# Fitting a nanobody to a Legionella killer protein

This site on the prophage maintenance system killer protein from Legionella mixes oily side chains with charged ones along neighbouring helices. A binder has to cover the first kind without stranding the second away from water.

The target: MSDIEFLSAEQVCDIQKVTLSMAPSSNIGLIEGAVNRIINEYLYNGTSDIFELAALYLIAIAKAHAFPDANKRTAYQAALMFLDLNGIFISESDSLIEITVKAAKGTTNIQEIVKVLKHNTEQMD

The starting nanobody: QVQLVESGGALVQPGGSLRLSCAASGFTFPILIVRWYRQAPGKEREWVAGMIVRSGETSYEDSVKGRFTISRDDARNTVYLQMNSLKPEDTAVYYCNVASKRDYWGQGTQVTVSS

Here is the predicted structure of the unmutated complex.
């Protein structure tokens, strides 16, 4: 039985620092709130599917506005790093980029994101 | 047992170059982010460079851009910091940091830039 390994708010903030090639102005309190809500979904609301948890990272970061110019890119990397940490590697693809854009706009949902993530996992075999 | 072993620190003249190495071993989870930090005497530890392993994307603190390069050798599981055009203000203990399941730190390697 595998324990789920979660990304910390600090790790999420570090993704933005690296992806923007500049010293980021990160609001770690907002990211801590987002990460805690994901962990609470796991602990208290029965959300234990690894792809659903990855989708939660993607949505929460894409909409958090904690990273003014790179929320989508940070969200994308956070979701994939969460999966990687838990034994699932997914290569970058156009469909993952597209679903992240939709998440930032609020025009998608967890089920659609999970479908895209799972599809990209099947391509890795 | 996770281990990070830095090497390559030395005394060097201004304008010189050094390459720092950080050999990583004992990881059972993927390495997600690699970073270099430095700490001068009496100062706070400061971030110098970082790399997202999965994408290869890199970023640098402003004062080292164009002079320092972070890189990684996947086959040897080793992270490097190439430091060119060194200045006295680069004098510090340099630390390797690896983010995986948690953050791991090396013990540091001393770089001294002096005439």
């Amino acid at each position: 039985m595998s324990d789920i390994e979660f990304l910390s708010a600090e790790q999420v903030c570090d993704i933005q620092k690296v992806t923007l090639s500049m010293a980021p102005s990160s609001n770690i309190g907002l990211i801590e709130g987002a990460v805690n809500r994901i962990i609470n979904e796991y602990l208290y609301n029965g959300t234990s599917d690894i792809f659903e948890l990855a989708a939660l990272y993607l949505i929460a970061i894409a909409k958090a506005h904690a990273f003014p110019d790179a929320n989508k890119r940070t969200a994308y990397q956070a979701a994939l790093m969460f999966l990687d940490l838990n034994g699932i590697f997914i290569s970058e693809s156009d469909s993952l980029i597209e679903i992240t854009v939709k998440a930032a706009k609020g025009t998608t949902n967890i089920q659609e994101i999970v479908k895209v993530l799972k599809h990209n996992t099947e391509q890795m075999d | 047992q996770v281990q990070l072993v830095e090497s390559g620190g030395a005394l060097v003249q201004p304008g010189g170059s050094l390459r720092l190495s950080c050999a990583a071993s004992g990881f059972t989870f993927p390495i997600l982010i690699v970073r270099w930090y430095r700490q001068a005497p009496g100062k706070e530890r400061e971030w110098v460079a970082g790399m997202i392993v999965r994408s290869g994307e890199t970023s640098y603190e402003d004062s080292v851009k164009g002079r320092f390069t972070i890189s990684r050798d996947d086959a040897r599981n080793t992270v490097y910091l190439q430091m060119n055009s060194l200045k006295p203000e680069d004098t510090a203990v340099y630390y390797c940091n690896v983010a995986s399941k948690r953050d791991y730190w090396g013990q540091g390697t001393q770089v001294t830039v002096s005439s």

Structures and outcomes here are computed, not measured in an assay. Numbering is sequential along each chain, not an antibody scheme. Substituted residues belong to the nanobody and their contact partners to the target. Each step modifies the best design so far, the parent.

## Around the target's helices

What do F29→Q, R54→M and D103→S do together? F29 rests on E5 and L85, R54 touches L80 and hydrogen-bonds to the I90 backbone, and D103 sits near like-charged E10. The step is predicted to weaken binding sharply. No reliable complex emerges, so the cause is unclear.

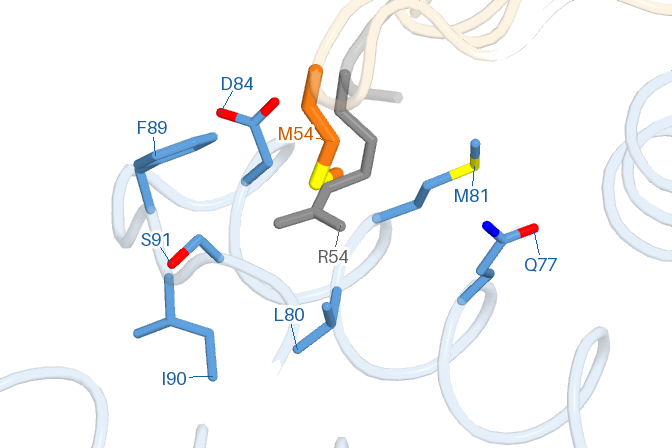
R54→M near target L80 and I90, with the old side chain gray, the new one orange and target residues blue. The close-ups each come from a single predicted structure, whose polar contacts are dashed; the description keeps to bonds found in a majority of the models.

How about E57→D with R102→D? In CDR2, E57 forms a salt bridge with R73, while R102 in CDR3 has no regular partner. The pair outperforms the parent in silico and is carried forward. D57 keeps the bridge and D102 stays unengaged, so the contacts leave the gain unexplained.

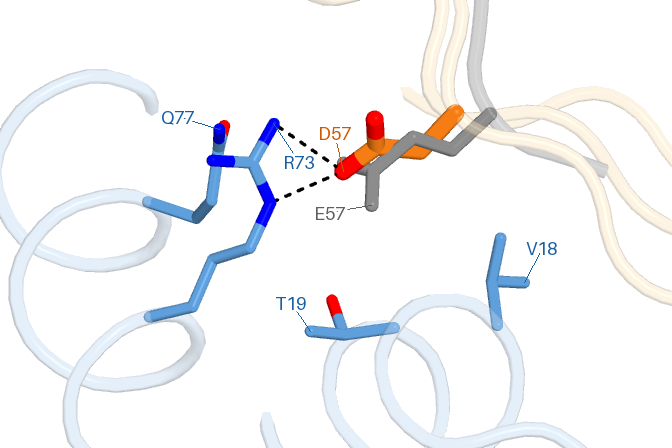
E57→D beside target R73 and Q77.

What comes of G56→S, A99→V and S100→T? Only S100 has a steady contact, a backbone hydrogen bond to Q11. Binding is predicted to improve, making this the new parent. T100 keeps that bond and V99 grazes Q11 and D14. Elsewhere, the nanobody's I52 trades I15 for Q77 and its R54 pairs with D84. The branched side chains may steady CDR3.

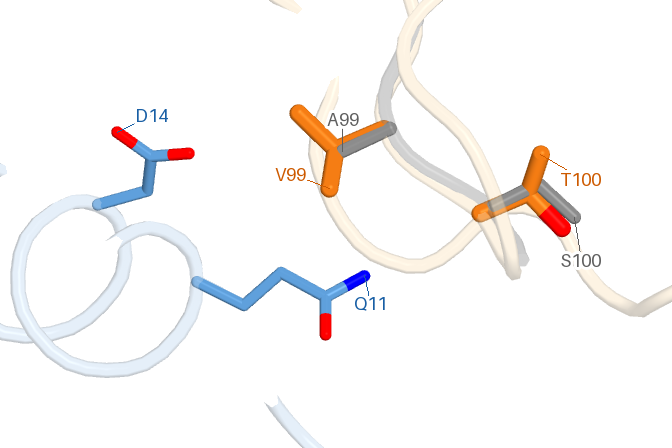
S100→T and A99→V near target Q11 and D14.

## The patch around target M81

How do L32→M, S55→N and T58→L fare? L32 in CDR1 lies against M81 and L85, S55 skims Q77 and E92, and T58 brushes V18. This variant underperforms in silico. M32 adds L7, N55 hydrogen-bonds to E92 and L58 grazes S21 too, but the nanobody's I52 loses Q77. The additions may unsettle CDR2.

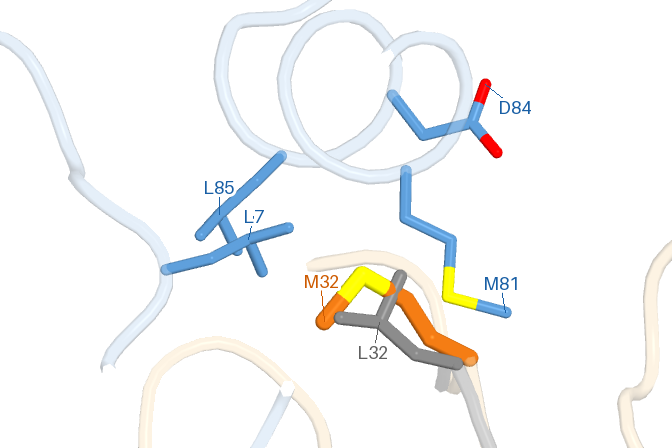
L32→M among target L7, M81 and L85.

What if L32→M comes with G50→M and R54→Y? L32 covers M81 and L85, G50 just meets V18, and R54 touches Q77, L80 and F89 while bonding to D84 and the I90 backbone. Predicted binding is severely impaired, and the placement becomes uncertain. Tyrosine cannot form the salt bridge, and methionine may crowd glycine's space.

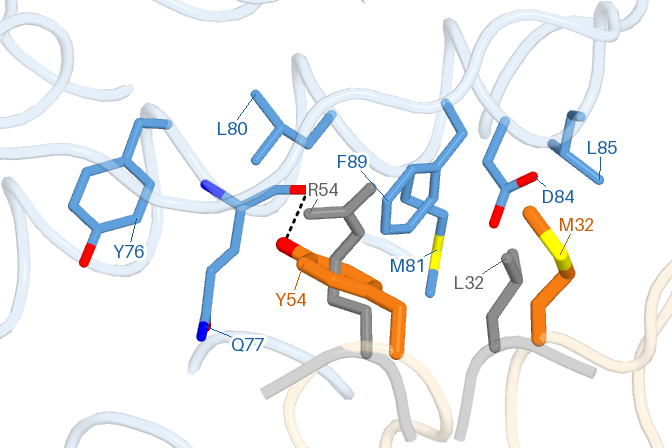
R54→Y and L32→M near target L80, M81 and D84.

What happens with V99→W and T100→W? V99 lightly touches Q11 and D14, and T100's backbone bonds to Q11. The variant underperforms badly in silico. W99 reaches L7, Q11, M81 and L85, and W100 meets L85, but the backbone bond disappears and CDR1 loses contacts with E5 and D14. The rings probably displace neighbouring loops.

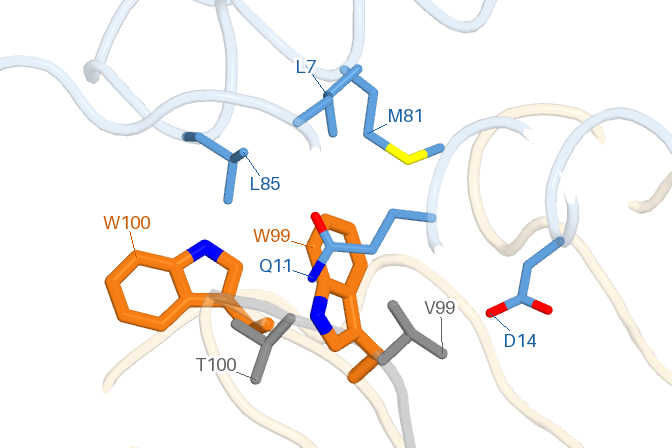
V99→W and T100→W near target L7, Q11 and L85.

Where do R35→S, I52→S and R54→M lead? R35 pairs with D14, I52 touches V18, Q77 and M81, and R54 holds D84 and the I90 backbone. The trio is predicted to strengthen binding and becomes the parent. S35 has no steady partner, but S52 and the nanobody's S55 hydrogen-bond to Q77, and M54 settles on L80 and M81. Matching polar to polar and oily to oily may outweigh the lost salt bridges. R54→M also appeared in the first step, so its companions evidently matter.

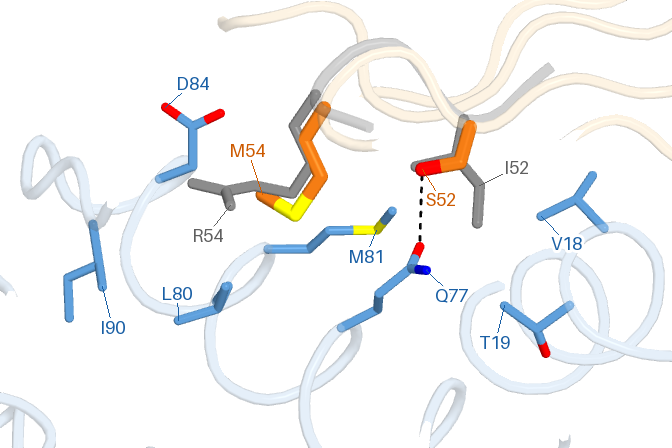
R54→M and I52→S near target Q77, L80 and M81.

## From target D14 across to R73 and L80

What is the effect of I33→L, D57→L and T100→S? I33 contacts D14, I15 and V18, D57 bonds to R73 and Q77, and T100's backbone holds Q11. Predicted binding weakens. L33 adds M81 and S100 keeps the backbone bond, while L57 merely leans on T19 and R73. Losing aspartate's polar bonds may contribute.

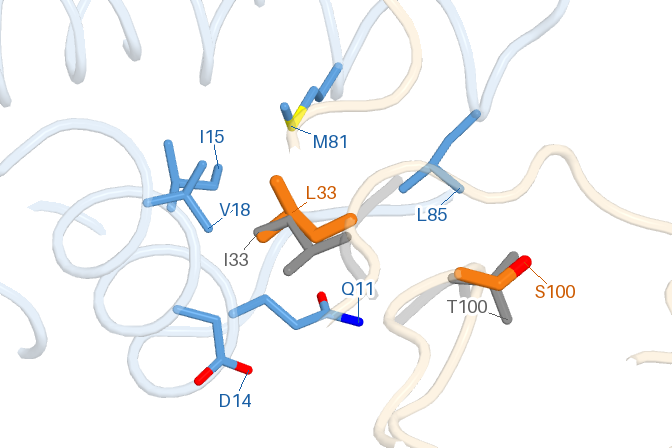
I33→L and T100→S near target Q11, I15 and V18.

How does the site take M54→I, V99→H and T100→S? M54 covers L80 and M81, V99 lies on Q11 and D14, and T100 bonds to Q11. The variant underperforms its parent in silico. Those contacts persist and H99 adds a hydrogen bond to D14, but the nanobody's K101 loses its backbone bond to Q11 and its I33 leaves V18. CDR3 may have shifted.

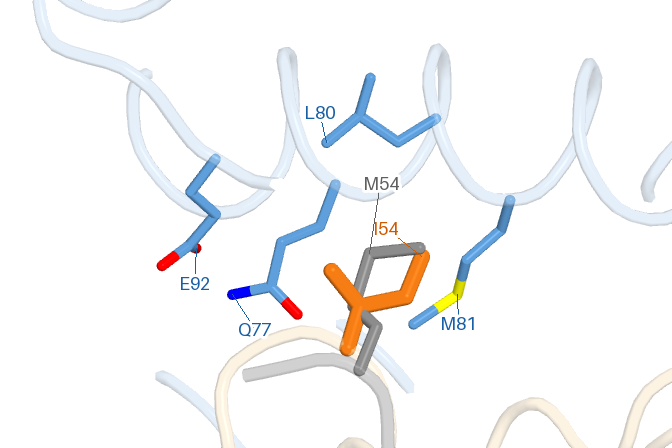
M54→I beside target L80 and M81.

What follows from P30→V, M51→I and D57→E? P30 sits on D84 and L85, M51 grazes V18, and D57 engages R73 and Q77. The step is predicted to impair binding greatly, with no dependable docking. Glutamate paired with R73 in the starting design, so suspicion also falls on losing proline's rigidity.

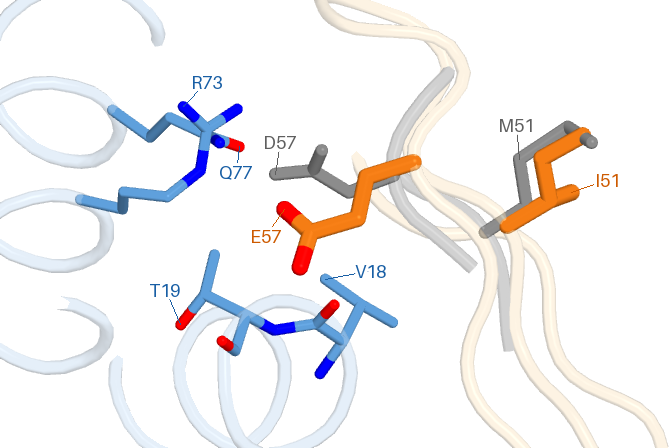
D57→E and M51→I, overlaid on the parent's pose, near target V18 and R73.

What about F29→L with M54→W? F29 touches E5, and M54 touches L80 and M81. Computed binding falls steeply. L29 loses steady contact, while W54 spreads onto D84, F89 and I90 and hydrogen-bonds to D84. Either the lost phenyl ring or an awkwardly fitting indole could be responsible.

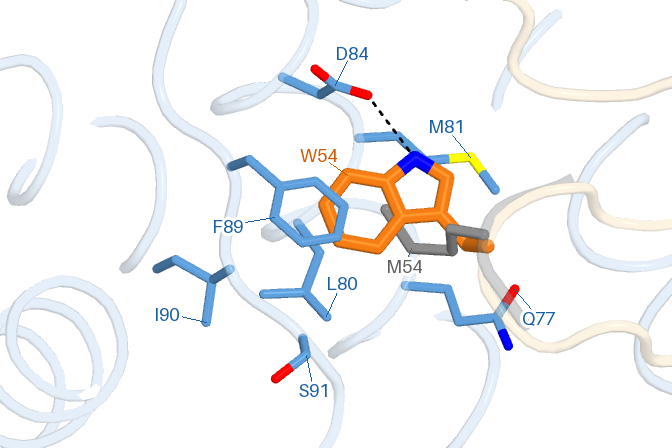
M54→W among target L80, D84 and F89.

How do S52→Q, M54→V and V99→T play out? S52 hydrogen-bonds to Q77, M54 covers L80 and M81, and V99 meets Q11 and D14. In silico, the set underperforms by a wide margin and finds no convincing position. Glutamine may be too long for serine's bond, and valine too short for methionine's reach.

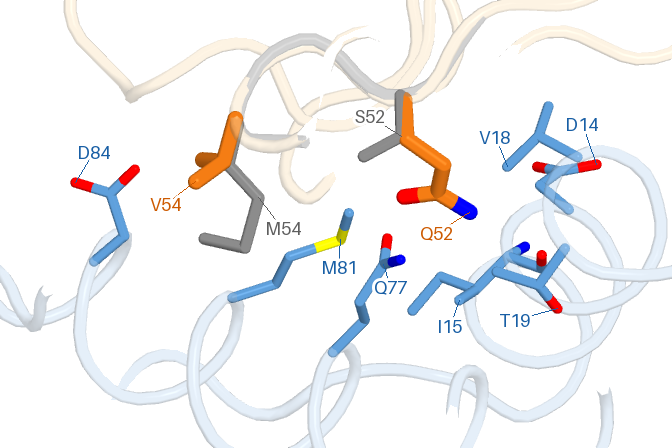
S52→Q and M54→V, overlaid on the parent's pose, near target Q77 and M81.

## Target E5, Q11 and L85

What do F29→M, V99→F and T100→Q bring? F29 contacts E5, V99 rests on Q11 and D14, and T100's backbone bonds to Q11. Binding is predicted to weaken drastically, and the complex is poorly defined. As with the tryptophans, bulk at 99 and 100 may obstruct the backbone's approach.

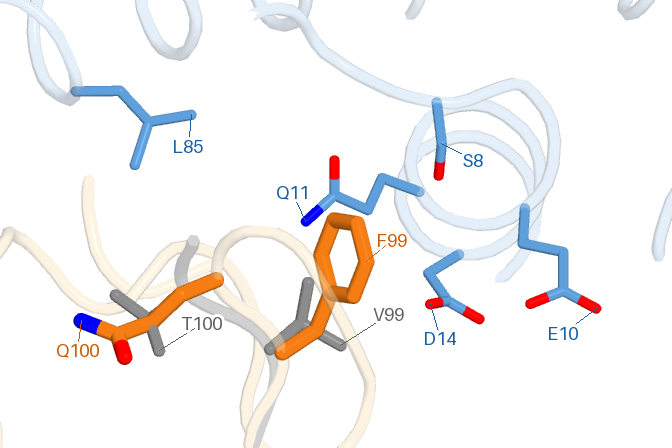
V99→F and T100→Q, overlaid on the parent's pose, near target Q11 and D14.

And P30→D, S52→V and K101→Y? P30 touches D84 and L85, S52 bonds to Q77, and K101 pairs with E5 while its backbone holds Q11. These are predicted to impair binding heavily, leaving no trustworthy structure. Removing lysine's charge and placing an acid near D84 could both hurt.

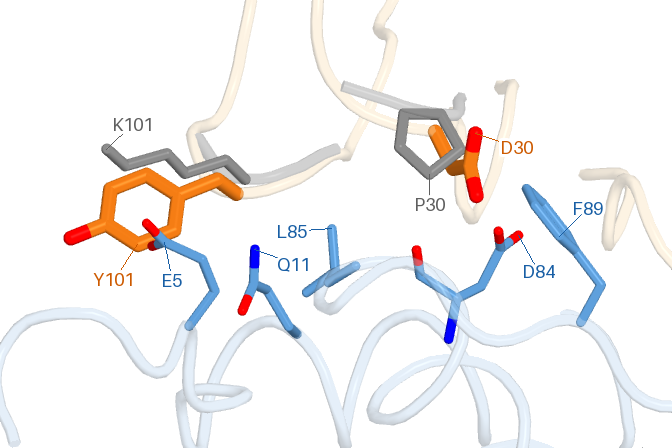
K101→Y and P30→D, overlaid on the parent's pose, near target E5 and D84.

How does L32→H combine with T100→M? L32 lies on M81 and L85, and T100 bonds to Q11. The pair strongly underperforms in silico, and its contacts cannot be read reliably. Polar histidine may suit that oily patch poorly, and methionine again enlarges position 100.

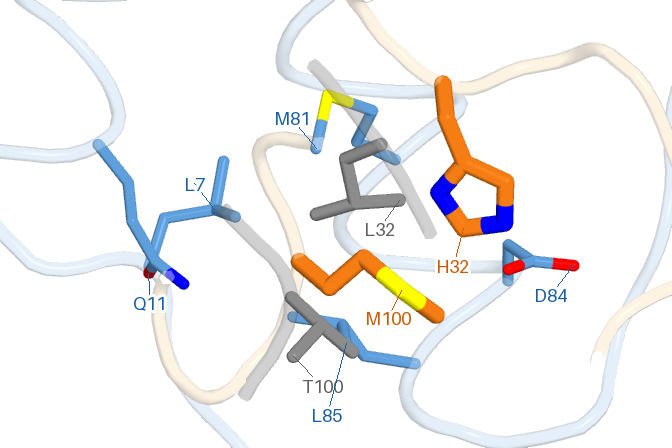
L32→H and T100→M near target Q11, M81 and L85.

## Target Q77 and its neighbours

What changes with S52→I and D57→S? Both old residues hydrogen-bond to Q77, and D57 also pairs with R73. Predicted binding is about level, and the parent stays. I52 covers V18, Q77 and M81, while S57 has no steady partner and the nanobody's S55 and S59 lose hydrogen bonds. Nonpolar contact may compensate, so the R73 bridge looks dispensable here.

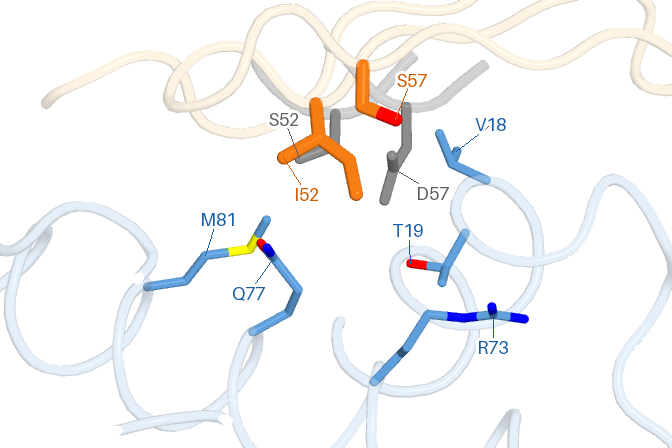
S52→I and D57→S near target V18, R73 and Q77.

Where do L32→R, I33→Y and D57→Q leave things? L32 covers M81 and L85, I33 touches D14, I15 and V18, and D57 holds R73 and Q77. A large loss of binding is predicted, with no credible arrangement. A charge and a bulky ring may disrupt CDR1's nonpolar contacts.

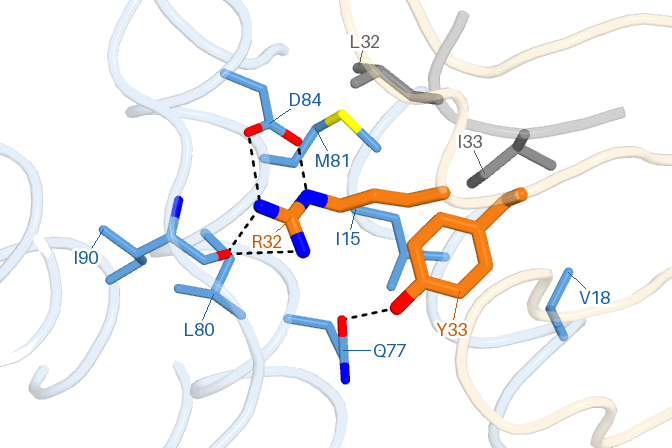
I33→Y and L32→R near target I15, V18 and M81.

What results from M54→R, D57→I and V99→A? M54 lies on L80 and M81, D57 bonds to R73 and Q77, and V99 touches Q11 and D14. The combination is predicted to weaken binding. R54 keeps its neighbours and regains D84 and the I90 backbone, but I57 touches only V18 and A99 loses contact. Those losses may outweigh arginine's bonds.

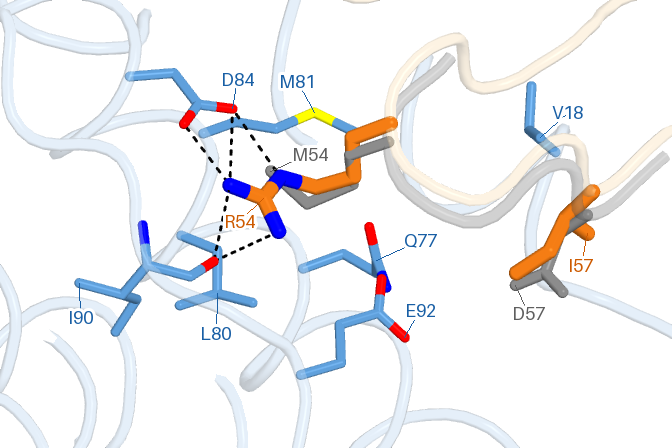
M54→R and D57→I near target V18, L80 and D84.

## What this target wants

The best design carries R35→S, I52→S, R54→M, G56→S, E57→D, A99→V, S100→T and R102→D. It far outperforms the start in silico, with a moderately confident predicted interface.

Its sequence: QVQLVESGGALVQPGGSLRLSCAASGFTFPILIVSWYRQAPGKEREWVAGMSVMSSDTSYEDSVKGRFTISRDDARNTVYLQMNSLKPEDTAVYYCNVVTKDDYWGQGTQVTVSS

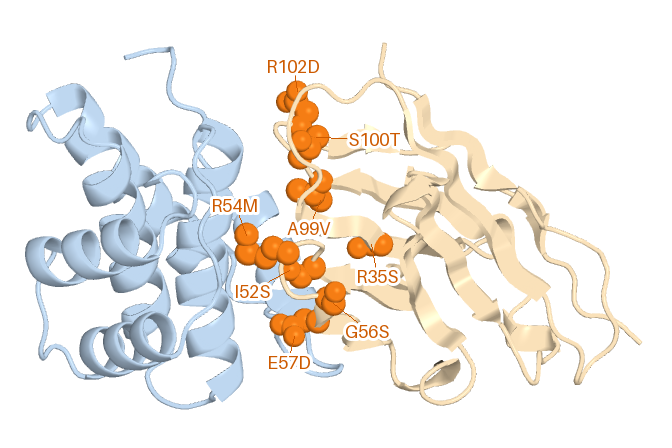
The final complex, with the target pale blue, the nanobody pale orange and changed side chains as orange spheres.

Substitutions came in groups, so individual preferences are inferences. The predictions favor nonpolar nanobody residues over the target's oily patches: P30 and L32 at L85, I33 at I15 and V18, and flexible M54 at L80 and M81, with F29 retained beside E5.

For the polar patches, they favor short partners on the nanobody: S52, S55 and D57 around target Q77 and R73, though isoleucine at 52 with serine at 57 does about as well. In CDR3, they favor compact V99 and T100, backbone bonds to target Q11, and positive K101 facing E5.

The predictions argue against bulky side chains at 99 and 100, aromatics at 54, polar or charged residues at 32, and adding contacts at the expense of the loops' existing fit.